# Exploring a nanobody's interface with Imm1

The nanobody studied here covered a patch of strands and loops on immunity protein Imm1 from Streptomycetaceae, a surface where aromatic and aliphatic side chains lie among acidic ones. All structures and outcomes below were computed rather than measured, and real binding may differ.

Target sequence: MSEQPAERWEFTDRPPGSGAAAGPGGDAVGELRRRIAGGRGENWLRSSRGRELAVVSNGERAMVMLLAGPGDPGEHAVDPGADGWSDGFLLADGQQDEYPDADTVPLDRALELVGHLLETGAPPADAPWSVDR

Starting nanobody: QLQLVESGGGLVQPGGSLRLSCEASGSTISIYIMAWYRQAPGKQRELVAWIKNDGTTYYADSVKGRFTISRDNAKNTVYLQMNSLRPEDTAIYYCAARRSPYPGSKKHWGKGTPVTVSS

Residues are numbered sequentially along each chain, without an antibody numbering scheme.

## 1. Pro101Trp

Introducing Pro101Trp into the binder's CDR3 loop was predicted to raise binding. Proline had rested against the target's Met63. Tryptophan kept that contact and also reached target Tyr99, Pro100 and Asp103, suggesting that its broad ring covered surface that proline left open. Nearby, binder Pro103 exchanged target Met63 and Met65 for Trp44, and binder Ser105 lost a backbone hydrogen bond to target Gln95. The mutation was carried forward.

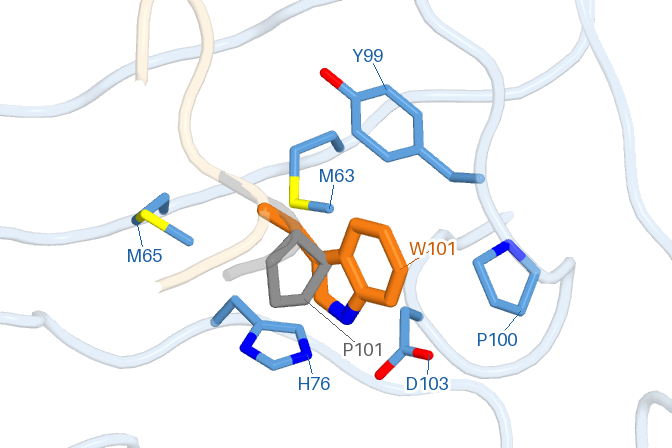
Pro101Trp, with the old side chain in gray, the new one in orange, and target residues including Met63, Tyr99, Pro100 and Asp103 in blue. In every panel, a dashed line is a polar contact in that particular model; the description keeps to bonds found in a majority of the models.

## 2. Arg98His and Gly104Leu

With Arg98His and Gly104Leu in CDR3, predicted binding dropped sharply. The arginine had formed a salt bridge with target Asp97, while the glycine only grazed target Leu91. The variant could not be placed reliably on the target. Histidine, shorter and mostly uncharged, would be a poor substitute in that bridge, but either mutation could have been responsible.

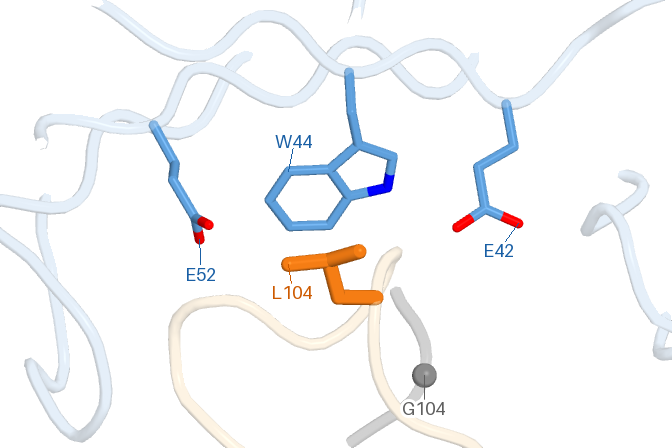
Gly104Leu with target Glu42, Trp44 and Glu52.

## 3. Pro103Lys

Introducing Pro103Lys into CDR3 decreased the binder's computed affinity. Proline had sat against target Trp44, Ala54 and Val56. Lysine instead lay along target Leu91 and Glu42, forming a salt bridge with the latter, while binder Ser100 gained packing and a hydrogen bond with target Pro73. These gains apparently did not repay the loss of proline's nonpolar fit or its stiffening of the loop.

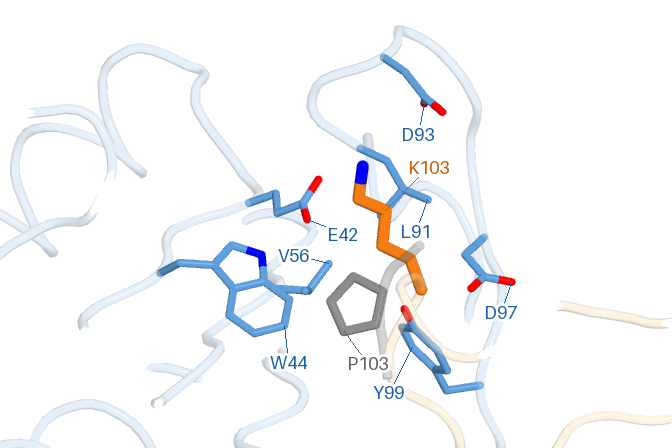
Pro103Lys with target residues including Glu42, Trp44, Val56 and Leu91.

## 4. Arg98Gly

Predicted affinity for the Arg98Gly variant went down steeply. Glycine removed the CDR3 side chain that had paired with target Asp97, and no dependable bound structure emerged. Because this mutation came alone, it showed that the design relied on Arg98, probably for its salt bridge, although glycine may also have loosened the loop.

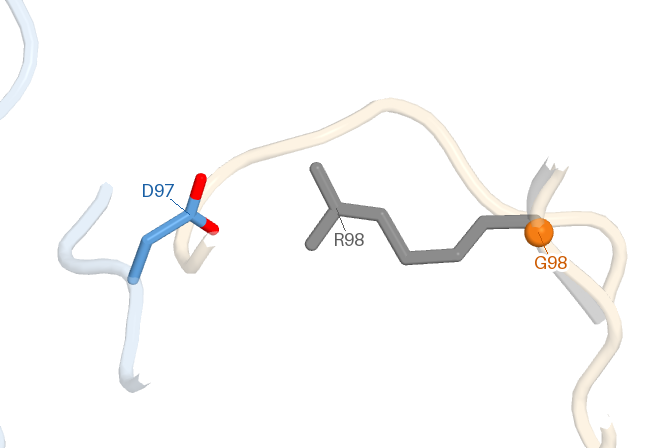
Arg98Gly, overlaid on the earlier pose, beside target Asp97.

## 5. Trp101Tyr

Set against the best design so far, the Trp101Tyr variant was a weaker predicted binder. At this CDR3 position, tyrosine retained target Met63 and Asp103 and added His76, but let go of Tyr99 and Pro100. Binder Tyr58 also moved from target Gly84 to Pro100. A single aromatic ring seemed unable to span the patch as well as tryptophan's fused pair.

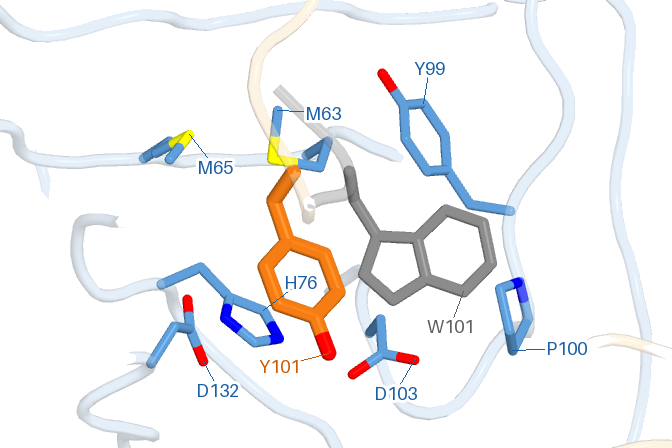
Trp101Tyr with target residues including Met63, His76, Tyr99, Pro100 and Asp103.

## 6. Arg98Tyr

Introducing Arg98Tyr was predicted to lower binding greatly, and the complex became too uncertain to interpret. Tyrosine offers bulk and a hydroxyl group, but cannot form arginine's salt bridge with target Asp97. This strengthened the inference that this CDR3 position needed a positive charge.

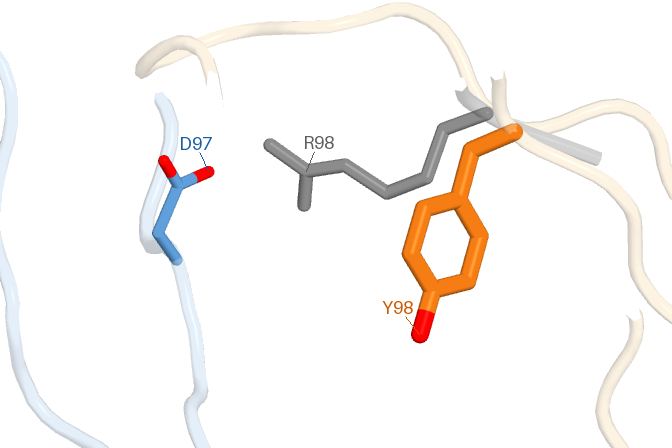
Arg98Tyr beside target Asp97.

## 7. Trp101Gly and Ser105Arg

Given Trp101Gly and Ser105Arg in CDR3, modelled binding dropped. Tryptophan's packing gave way to glancing contacts with target Met65, Leu67, Asp72 and Pro73. Arginine, replacing a serine with no stable partner, merely brushed target Gln95. The binder shifted, its Pro103 gaining target Met63 and Met65 and its Tyr58 leaving target Gly84. Losing the large ring was a plausible cause, though the two mutations were not separated.

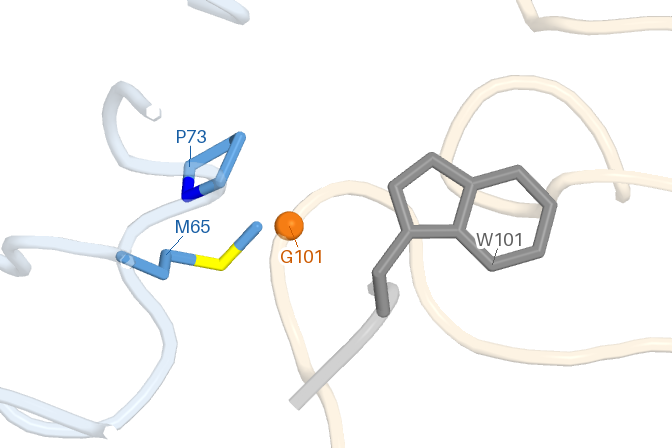
Trp101Gly near target Met65 and Pro73, with the old binder overlaid on the new pose.

## 8. Pro103Arg

Introducing Pro103Arg into CDR3 left predicted affinity about unchanged, and the mutation was not kept. Like lysine, arginine traded target Trp44, Ala54 and Val56 for Leu91 and a salt bridge with Glu42. Binder Tyr37 gained packing against target Glu98, and binder Tyr58 moved from target Gly84 and Trp85 to Pro100. The contacts did not clearly explain why arginine fared better than lysine.

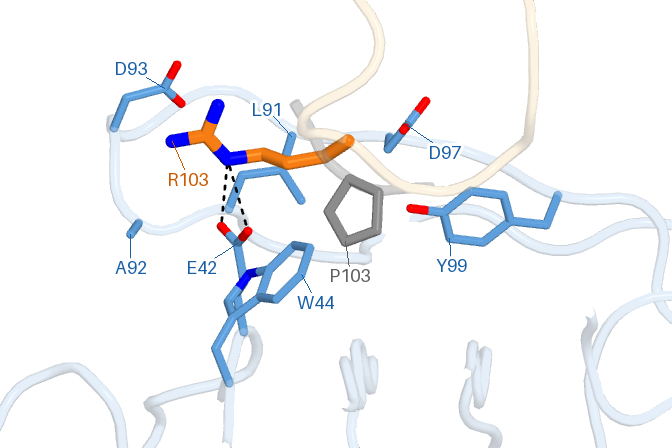
Pro103Arg with target residues including Glu42, Trp44 and Leu91.

## 9. Lys52His

Computed affinity for the Lys52His variant went down. In CDR2, lysine had formed a salt bridge with target Asp103, whereas histidine found no lasting partner. The binder shifted: its Tyr37 lost a hydrogen bond to target Glu98, and its Pro103 took over target Met63 from its Trp101. The charge pair may therefore have helped hold the wider interface in position.

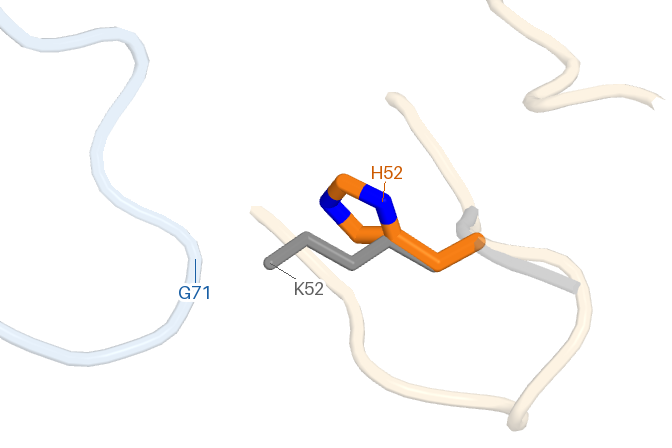
Lys52His and target Gly71, with the old binder overlaid on the new pose.

## 10. Ser100Pro

The Ser100Pro variant was modelled as a weaker binder than the best design so far. This CDR3 serine had skimmed target Pro73, and proline made only faint contact with target Met65 and Pro73. Binder Tyr58 left target Gly84 but gained Pro100 and a hydrogen bond to Asp103, while binder Trp101 added target Met65. These contacts did not account for the decline; proline may have constrained the backbone unfavorably.

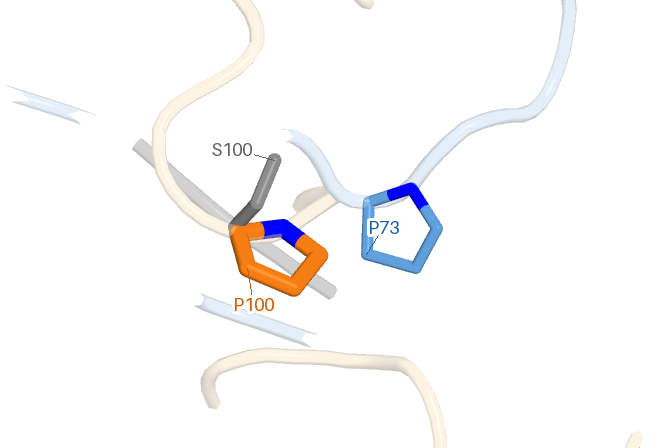
Ser100Pro beside target Pro73.

## 11. Arg98Gly and Gly104Pro

Introducing Arg98Gly and Gly104Pro into CDR3 was predicted to lower binding severely, leaving no trustworthy model of the complex. The arginine that paired with target Asp97 was gone, and proline replaced a flexible glycine near target Leu91. Since Arg98Gly had been very damaging alone, this trial revealed little about binder position 104.

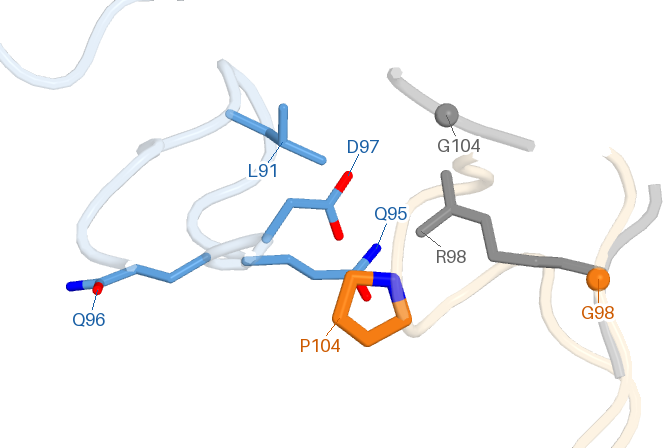
Gly104Pro and Arg98Gly, overlaid on the earlier pose, with target Leu91, Gln95, Gln96 and Asp97.

## 12. Lys52Pro and Pro103Leu

With Lys52Pro in CDR2 and Pro103Leu in CDR3, expected binding dropped heavily, and the binder's placement became uncertain. The first mutation removed the charge facing target Asp103 and may have distorted the backbone. The second put a larger side chain where proline had met target Trp44, Ala54 and Val56. Their individual effects could not be distinguished.

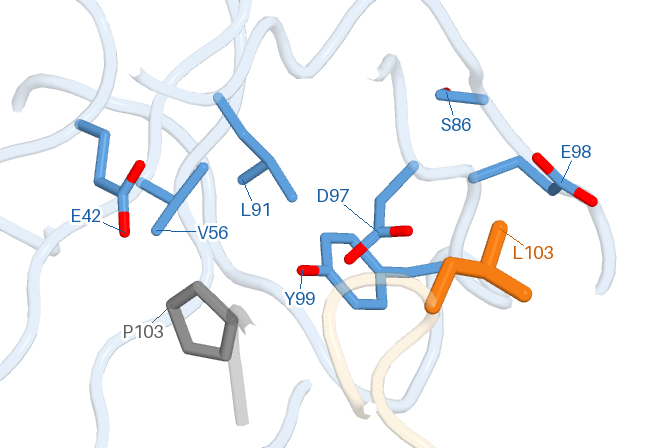
Pro103Leu, overlaid on the earlier pose, with target residues including Glu42, Val56 and Leu91.

## 13. Trp50Lys

Introducing Trp50Lys into CDR2 decreased predicted affinity. Tryptophan had lain across target Glu98, Tyr99 and Pro100. Lysine touched target Trp85 and formed both a salt bridge with Glu98 and a hydrogen bond to its backbone, while binder Tyr58 gained target Pro100. Even beside an acidic residue, broad aromatic packing appeared to be worth more than new polar bonds, which must compete with water.

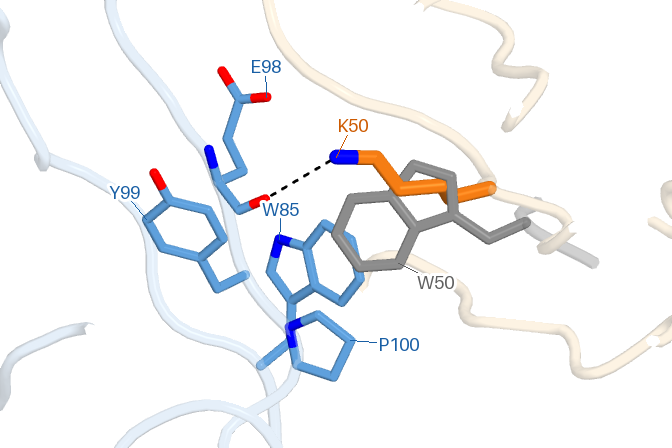
Trp50Lys with target Trp85, Glu98, Tyr99 and Pro100.

## 14. Trp101Arg and Pro103Leu

Predicted affinity for the variant carrying Trp101Arg and Pro103Leu went far down, and no reliable binding arrangement was found. Both mutations replaced CDR3 residues on largely nonpolar surface: tryptophan around target Met63 and Tyr99, and proline around target Trp44 and Val56. Disrupted packing was a likely reason, but neither mutation was tested alone.

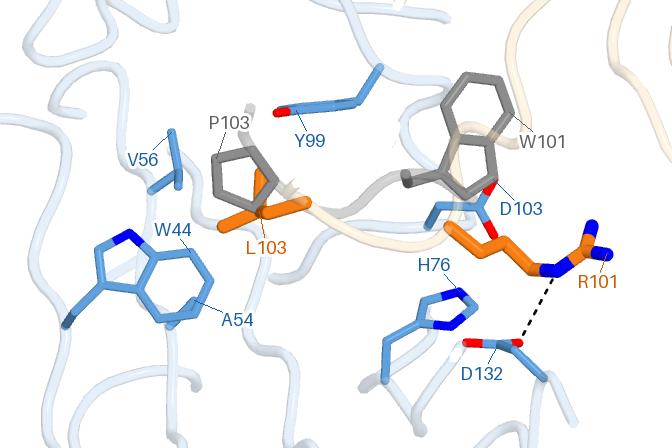
Pro103Leu and Trp101Arg with target residues including Trp44, Val56, Tyr99 and Asp103.

## 15. Tyr58Val and Ser105Phe

Set against the best design so far, the variant with Tyr58Val and Ser105Phe was a much stronger predicted binder. In CDR2, valine kept tyrosine's contact with target Trp85 and exchanged Gly84 for Pro100. In CDR3, where serine had lacked a stable partner, phenylalanine settled onto the target loop of Gly71, Asp72 and Pro73. Binder Arg99 and Ser100 also closed onto target Pro73, with Ser100 hydrogen bonding to its backbone.

Aromatic rings often stack well on prolines and peptide bonds, and valine suits a compact nonpolar site, so either mutation or both could have produced the gain. Both were carried forward.

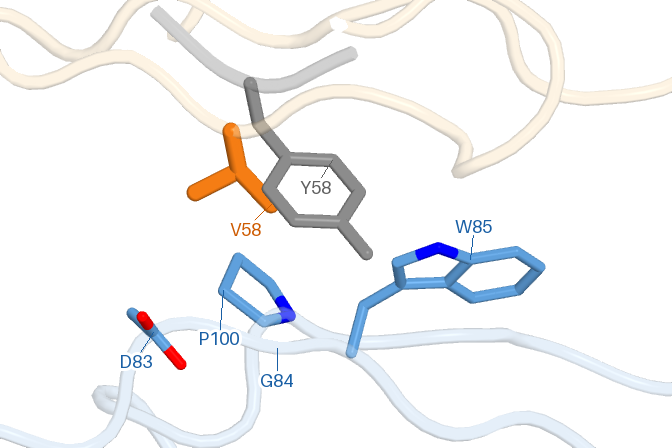
Tyr58Val with target Asp83, Gly84, Trp85 and Pro100.

## 16. Tyr59Arg and Arg99Gln

Introducing Tyr59Arg in CDR2 and Arg99Gln in CDR3 was predicted to lower binding. Binder position 59 only grazed target Trp85 with either side chain. Glutamine lost arginine's contact with target Pro73, and binder Ser100 stopped packing there too. A looser hold on that loop could explain the result, though an effect of Tyr59Arg could not be excluded.

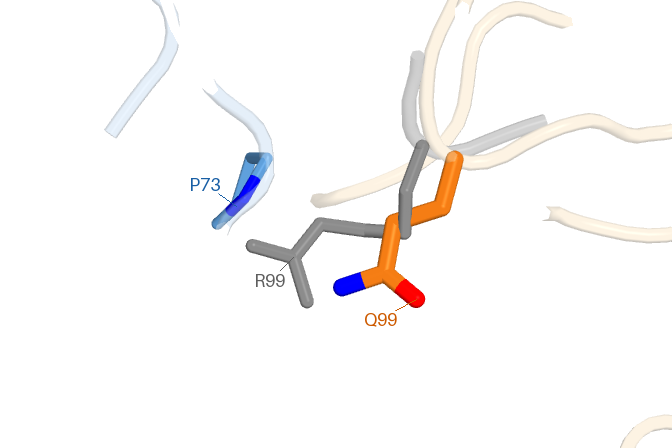
Arg99Gln beside target Pro73.

## What Imm1 wants from a binder

The best design overall combined Tyr58Val, Pro101Trp and Ser105Phe. It was predicted to bind far better than the starting nanobody, with a confidently modelled interface.

Final nanobody: QLQLVESGGGLVQPGGSLRLSCEASGSTISIYIMAWYRQAPGKQRELVAWIKNDGTTVYADSVKGRFTISRDNAKNTVYLQMNSLRPEDTAIYYCAARRSWYPGFKKHWGKGTPVTVSS

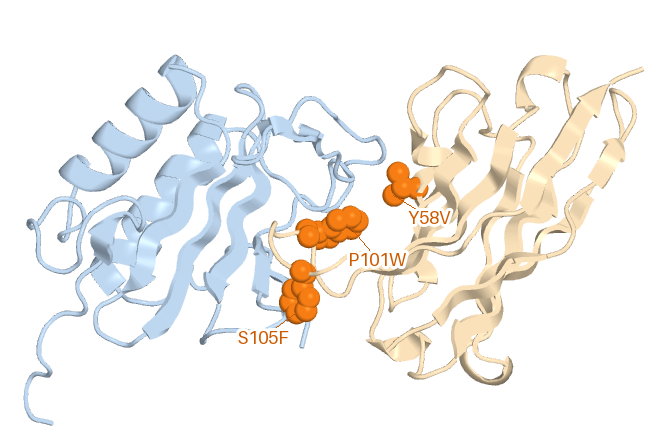
The whole final complex, with the target in pale blue, the binder in pale orange and the side chains changed from the start as orange spheres.

The predictions favored broad packing anchored by specific charge pairs. The anchors were binder Arg98, which shared target Asp97 with binder Lys107, and binder Lys52, opposite target Asp103. Tryptophan was preferred at binder positions 50 and 101, both covering target Tyr99 and Pro100. Binder Tyr102, never varied, added packing on target Trp44, Met65, Leu67 and Pro73.

The predictions also favored a compact nonpolar residue at binder position 58, against target Trp85 and Pro100, together with an aromatic ring at binder position 105, which joined binder Arg99 and Ser100 around target Pro73. At binder position 103, proline and arginine served about equally and lysine less well.

Above all, they argued against replacing binder Arg98. They also disfavored removing the binder's positive charge at 52, shrinking its ring at 101, placing proline at 100, or trading its tryptophan at 50 for a new salt bridge.